The target is a Zn-ribbon domain-containing OB-fold protein from Nitrospirota, or possibly one domain of it.

Target sequence: MARKKKEPRPDVVPFEIPDRIEMNYRYSYGGISPFFRAIKEEANLLGSRCARCKKTYLPPRINCSQCYRPTKWVPLGNEGTVITCTTVYYATSRFFSKTPFVCAYIRVDGADTLLLQNIILDDVTQARPGIRVRALFRPERKGEMADFYFVPV

Starting nanobody, numbered sequentially: EVQLVESGGGLVQPGGSLRLSCAASGFTFSRSIFAWFRQAPGKEREGVSGIVIIAGETYYADSVKGRFTISSDNAKNTVYLQMNSLRPEDTAVYYCARTKLLDVLNIDPKTYDYWGKGTLVTVSS

Modelled complex:
Amino acid sequence: MARKKKEPRPDVVPFEIPDRIEMNYRYSYGGISPFFRAIKEEANLLGSRCARCKKTYLPPRINCSQCYRPTKWVPLGNEGTVITCTTVYYATSRFFSKTPFVCAYIRVDGADTLLLQNIILDDVTQARPGIRVRALFRPERKGEMADFYFVPV
Amino acid sequence: EVQLVESGGGLVQPGGSLRLSCAASGFTFSRSIFAWFRQAPGKEREGVSGIVIIAGETYYADSVKGRFTISSDNAKNTVYLQMNSLRPEDTAVYYCARTKLLDVLNIDPKTYDYWGKGTLVTVSS
């Protein structure tokens, strides 16, 4: 009588090999370049509005998602309301130099769409839908989303 | 009542170091933006450094970059300015200031709403 227990097959267990892929390239933001220029040069959130559908986009869209007509640029304020959020406890991106942090969809006042951005709180456990936030822009800006973040009002 | 009390000033030789402290009370520390300003005799008040407490974001005047470090201890409601490699041109009264209303971190005195009384730093042989 064989007493062989079925030996576990070697499972395919992923093991991590540290590696880094870097690419250098140049790109244009195309038709939404004014949004990133406003961040860099004005420290301002620039949305776009379809007058026909009465819908204001932030992030902006060149054309309305409903009627496809061109939109017009509209400056927005820097305050908004958190619609949904989550706390990130582990991050490997150099864009997140410190954990924990809160990542949120924020409705900026005057926009009909949501902006995804980080919120900095001293107590991340207080992050919840409904809190009021405002954008704070870094003094040296490159024209990218990392140039600003939200803080509680 | 909001109060800002600076300390740590004094006489130091060129190349020396001092650490200034700004003790804050009477408001929510974590939601504040603090800055250090200085005023030398016969000169306008100029910005030195600033910090957004909740984010840890800092800013420095070009004349002090690499020599001065702003920091905070939130448990003590205190902002610090570590000043290294001091030069005679750093001689001034140093003021701590606070605001909640900045959209962009800056060191423009017009945007700060509370001020301490200052502490004298003298850099001389």

All structures and binding outcomes here were computed, and none was measured.

## Candidate 1: D103->T

D103->T in CDR3 gave a predicted gain and became the incumbent. The aspartate had hydrogen bonded to target N78 and paired backbone to backbone with target F137. Threonine kept both bonds and also packed against both residues, while binder I33 settled onto target L136. The extra packing, plausibly from threonine's methyl group, may explain the gain.

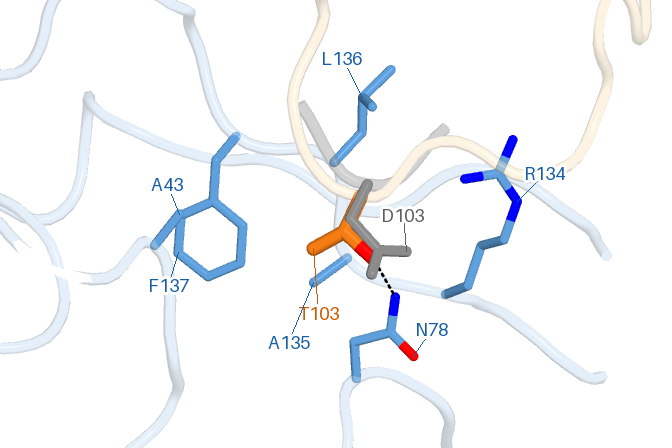
D103->T near target N78 and F137, with the old side chain in gray, the new one in orange and target residues in blue. In every panel, a dashed line is a polar contact in that particular model; some don't hold up in repeat predictions, and the text doesn't count them.

## Candidate 2: I33->D + V104->S

With I33->D + V104->S, computed binding went down, so the incumbent stayed. In CDR1, D33 traded packing on target L136 for a salt bridge to target R134. In CDR3, S104 gave up valine's contact with target A43. Binder S30 and R31 also lost contacts, while I54 exchanged one for a backbone bond. The new polar interactions apparently did not repay the lost packing.

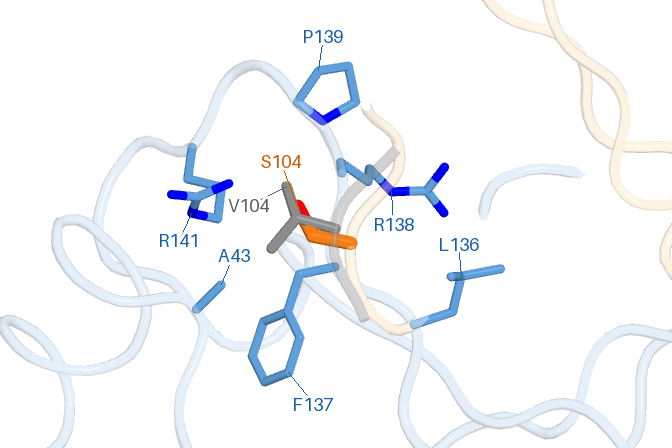
V104->S beside target A43, L136 and F137.

## Candidate 3: I54->P + L101->F + V104->N

I54->P + L101->F + V104->N was computed to be very unfavorable, and no reliable binding pose emerged. I54 in CDR2 had lain against target I120, L121, D122, V151 and P152, and V104 against target A43, whereas L101 had no stable partner. Proline restricts the backbone and asparagine is polar, so either could have disrupted a packing site.

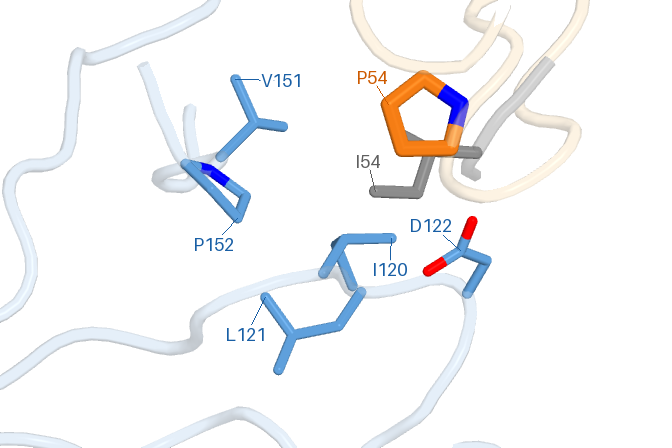
I54->P with target I120, L121, D122, V151 and P152.

## Candidate 4: L101->N

The modelled interaction got stronger with L101->N, which was carried forward. Neither leucine nor asparagine at this CDR3 position touched the target consistently. Elsewhere, binder R31 gained a salt bridge to target D122. The benefit was presumably indirect, perhaps through a change in how the loop sat.

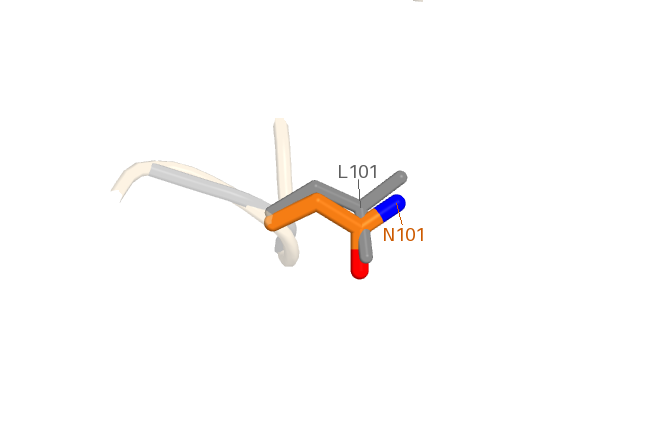
L101->N, with no target residue near enough to be drawn.

## Candidate 5: V52->A + I53->V + T99->N

V52->A + I53->V + T99->N raised computed binding, and all three entered the incumbent. V52 in CDR2 had packed against target L136, but alanine only grazed L136 and Y149. Positions 53 (CDR2) and 99 (CDR3) had no lasting target contact before or after. Binder Y59 gained packing on target E140, and V104 on target F137. Smaller CDR2 side chains may have let the nanobody reseat, though no single mutation can be credited.

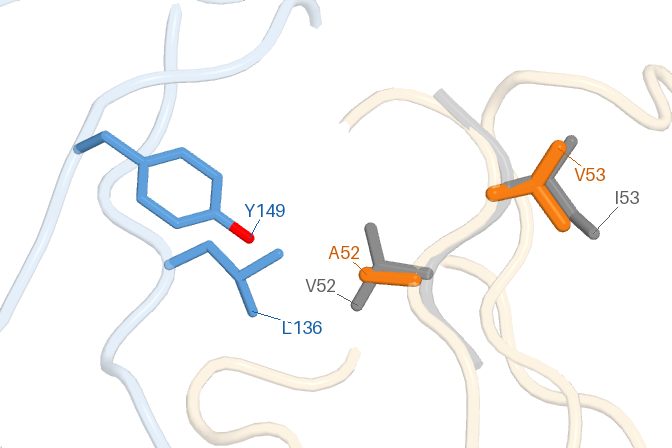
V52->A + I53->V near target L136 and Y149.

## Candidate 6: A52->S

A52->S caused a large predicted loss and was dropped. Serine brushed target L136 and Y149 just as alanine had, and the only contact lost was the salt bridge from binder R31 to target D122. That hardly explains so large a drop. One possibility is that the hydroxyl sat in nonpolar surroundings without a hydrogen-bond partner.

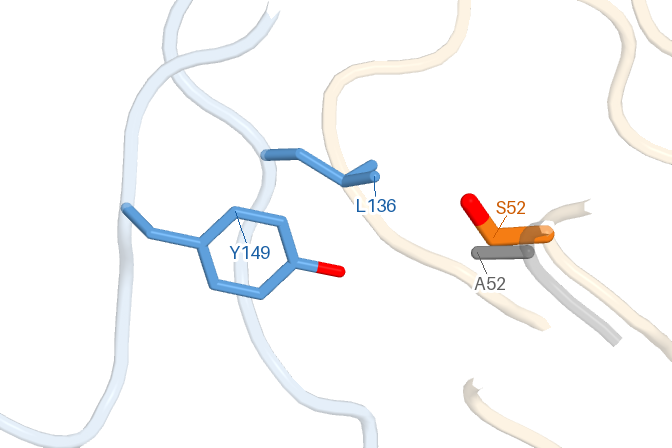
A52->S next to target L136 and Y149.

## Candidate 7: L102->D + T103->D

L102->D + T103->D was computed to be favorable and became the incumbent, restoring the original aspartate at 103. Both CDR3 positions kept their backbone bonds, 102 to target R134 and 103 to target F137, but threonine's packing and its hydrogen bond to target N78 disappeared.

Binder R31 left target D122 and P152 and formed a backbone hydrogen bond with R134, which brought two positive charges close together. Binder S30 also released D122, while A52 now packed on target L136. The added negative charge may have suited the area around R134, although no salt bridge to it appeared.

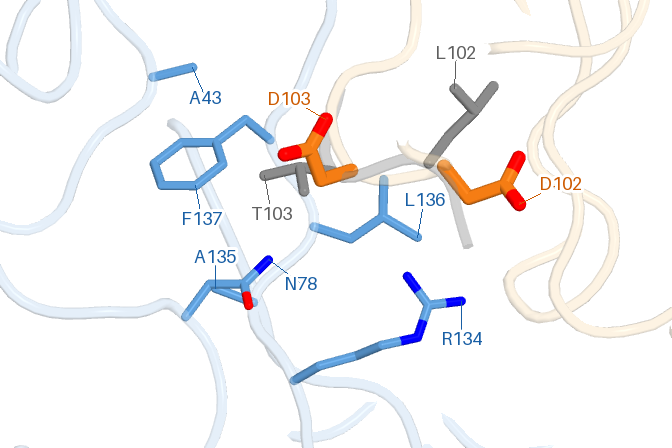
L102->D + T103->D alongside target N78, R134 and F137.

## Candidate 8: A52->L + I54->V

Computed binding fell sharply with A52->L + I54->V, and the complex could not be placed with confidence. In the incumbent, A52 rested on target L136, and I54 on target V151 and P152. Leucine may have crowded a site that alanine already reached, while valine shortened the other contact. The two effects were not separated.

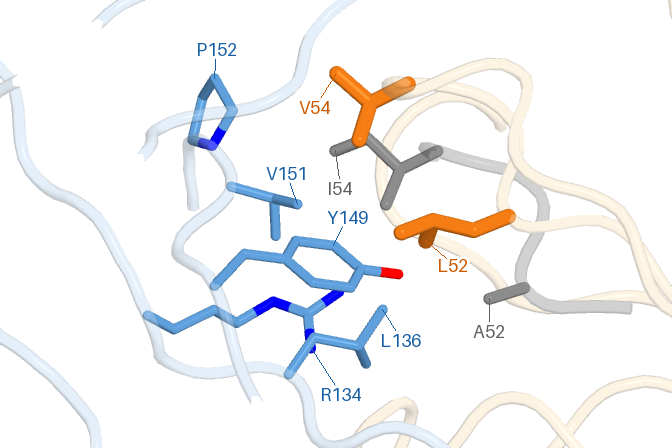
A52->L + I54->V near target L136, V151 and P152.

## Candidate 9: D103->E + L105->I

D103->E + L105->I made the modelled interaction much weaker and was rejected. Glutamate reached target N78 for a hydrogen bond, both CDR3 positions kept their backbone pairing with target F137, and isoleucine packed on target P139 as leucine had. Binder E57 gained packing on target R138, while A52 lost its contact with target L136. These modest changes do not account for the size of the loss.

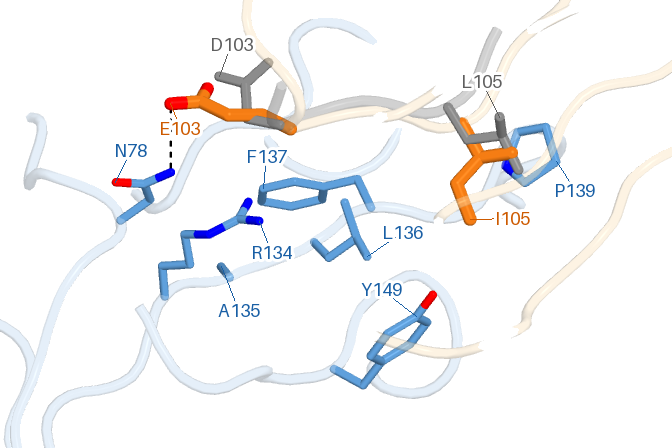
D103->E + L105->I with target N78, F137 and P139.

## Candidate 10: V104->H + L105->A

A large predicted loss followed V104->H + L105->A, with no dependable pose. V104 had packed against target A43 and F137, and L105 against target P139. Histidine is bulkier and more polar than valine, and alanine lacks leucine's reach, so the pair probably undermined two neighboring nonpolar contacts at once.

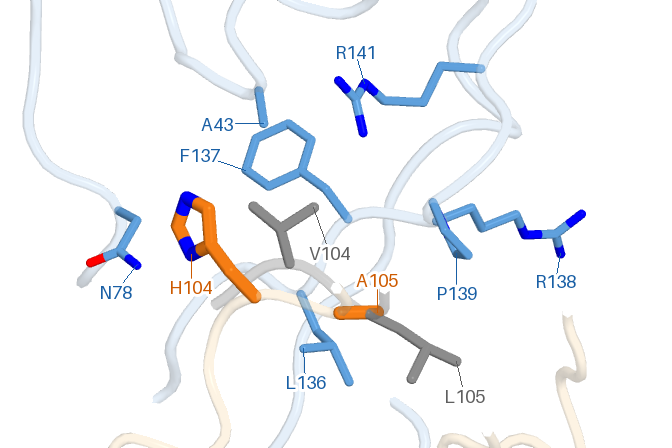
V104->H + L105->A near target A43, F137 and P139.

## Candidate 11: E57->M

On its own, E57->M weakened the modelled interaction, leaving the incumbent unchanged. This CDR2 glutamate had formed a salt bridge with target R138 and both hydrogen bonded to and packed on target Y149. Methionine packed against target L136, R138 and Y149 but could replace neither polar bond. The carboxylate therefore seemed to be worth more here than broader hydrophobic contact.

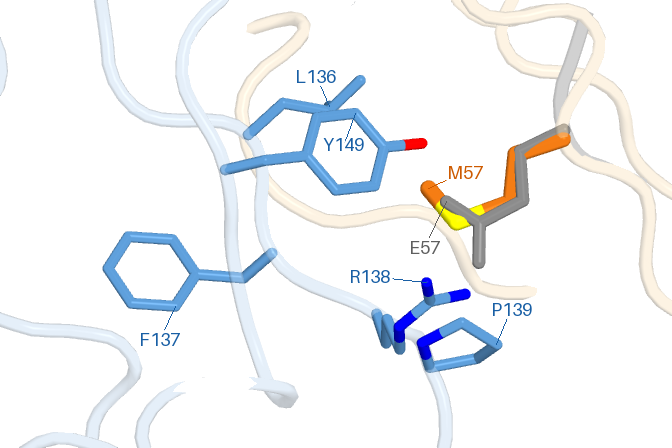
E57->M among target L136, R138 and Y149.

## Candidate 12: V104->G

V104->G sent computed binding far down. Without a side chain, the position lost its packing on target A43 and F137. Binder A52 also came off target L136, and a new hydrogen bond from binder R31 to the backbone of target V153 did not compensate. This single mutation showed that valine mattered to the prediction, probably by filling the site and perhaps by keeping CDR3 less flexible.

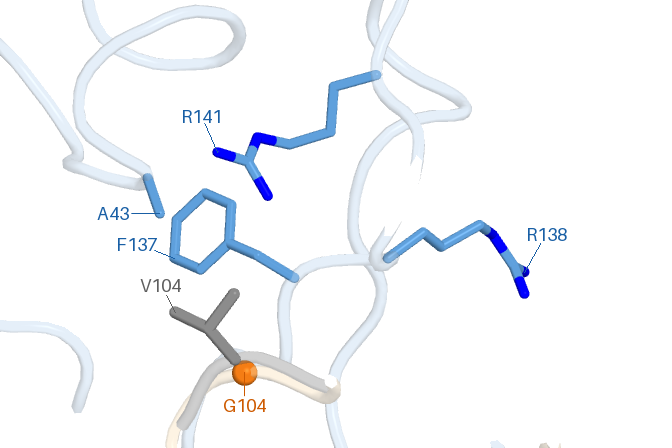
V104->G beside target A43 and F137.

## Candidate 13: V104->I + N106->D

V104->I + N106->D produced a predicted loss and was not kept. Isoleucine retained the contact with target A43 but lost the one with F137, although binder I33 gained packing on target L136. At 106, also in CDR3, asparagine and aspartate both only skimmed target P139. Isoleucine may have fitted less well than valine, or the added charge may have been costly.

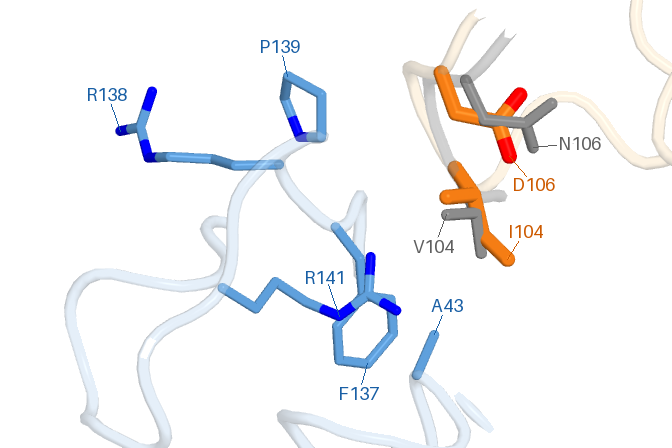
V104->I + N106->D near target A43, F137 and P139.

## Candidate 14: I54->V + V104->M

The pair I54->V + V104->M was computed to be strongly unfavorable. V54 still touched target V151 but no longer reached P152. Methionine preserved packing on target A43 and F137, and binder I33 gained contact with target L136. The shortened side chain at 54 is a plausible cause, but methionine's length and flexibility could also have hurt.

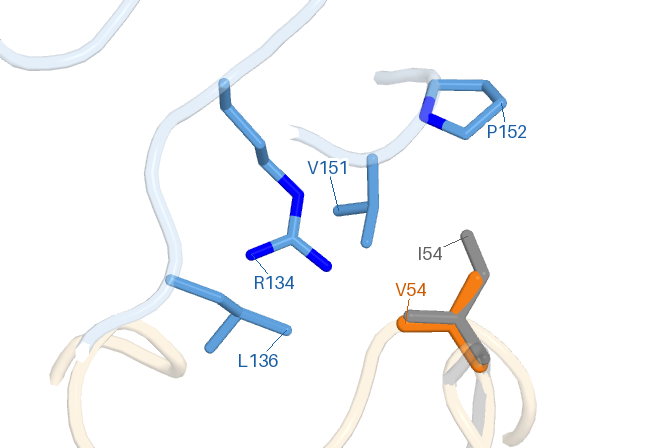
I54->V next to target V151 and P152.

## Candidate 15: R31->A + I33->S + D103->N

With R31->A + I33->S + D103->N, the modelled interaction got far weaker and no trustworthy pose remained. R31 had made a backbone bond with target R134, I33 had lightly touched target L136, and D103 had paired with the backbone of target F137. The replacements could in principle keep such backbone bonds, so the contacts leave the result unexplained. Altered loop shape or charge may have contributed.

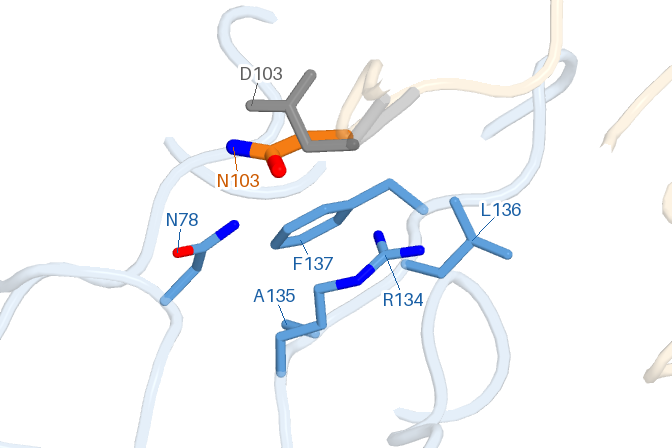
D103->N near target N78, R134 and F137.

## Candidate 16: E57->D + Y59->F + V104->A

E57->D + Y59->F + V104->A brought a steep predicted loss. Aspartate kept glutamate's interactions with target R138 and Y149. In CDR2, F59 still packed on target P139 but, lacking tyrosine's hydroxyl, lost both the hydrogen bond and the packing with target E140. A104 no longer packed on target A43 or F137, and binder A52 left target L136. The contacts point to 59 and 104, without showing which cost more.

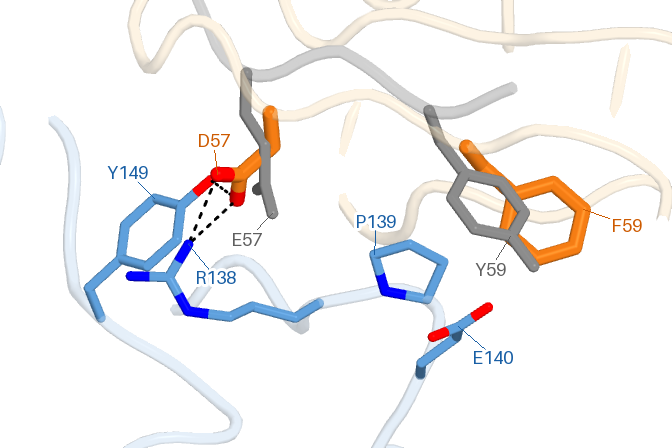
E57->D + Y59->F with target R138, P139, E140 and Y149.

## The final design and the target's preferences

Candidate 7 was the best overall, with a confidently modelled interface and much stronger predicted binding than the start. It carried V52->A + I53->V + T99->N + L101->N + L102->D.

Final sequence: EVQLVESGGGLVQPGGSLRLSCAASGFTFSRSIFAWFRQAPGKEREGVSGIAVIAGETYYADSVKGRFTISSDNAKNTVYLQMNSLRPEDTAVYYCARNKNDDVLNIDPKTYDYWGKGTLVTVSS

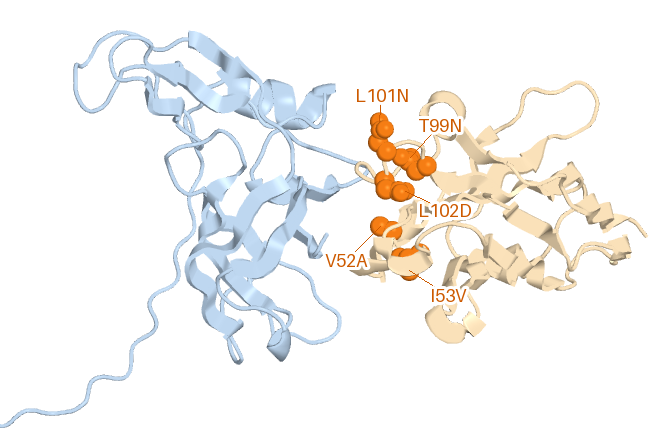
The whole final complex, with the target in pale blue, the binder in pale orange and side chains that differ from the start as orange spheres.

The predictions favored a CDR3 held along the target's R134 to F137 strand by backbone bonds, from binder 102 to R134 and from 103 and 105 to F137. Aspartates at 102 and 103 worked together, though threonine had done better at 103 when 102 was leucine. Position 104 was best served by a compact nonpolar valine against target A43 and F137. Every candidate that replaced it lost predicted binding, although only glycine was tested alone. Leucine at 105 covered target P139.

In CDR2, the predictions favored a small nonpolar residue at 52 against target L136, isoleucine at 54 spanning target V151 and P152, and alanine at 55 on target Y149. They also favored glutamate at 57 for target R138 and Y149, and a tyrosine at 59 reaching target P139 and E140. Away from direct contact, asparagine was preferred to leucine at 101.

The clearest things to avoid, by these predictions, were serine at 52, methionine in place of the acid at 57, and glycine at 104. Enlarging 52 to leucine, changing 54 and putting polar or bulky residues at 104 also looked risky, but that evidence came only from combined mutations.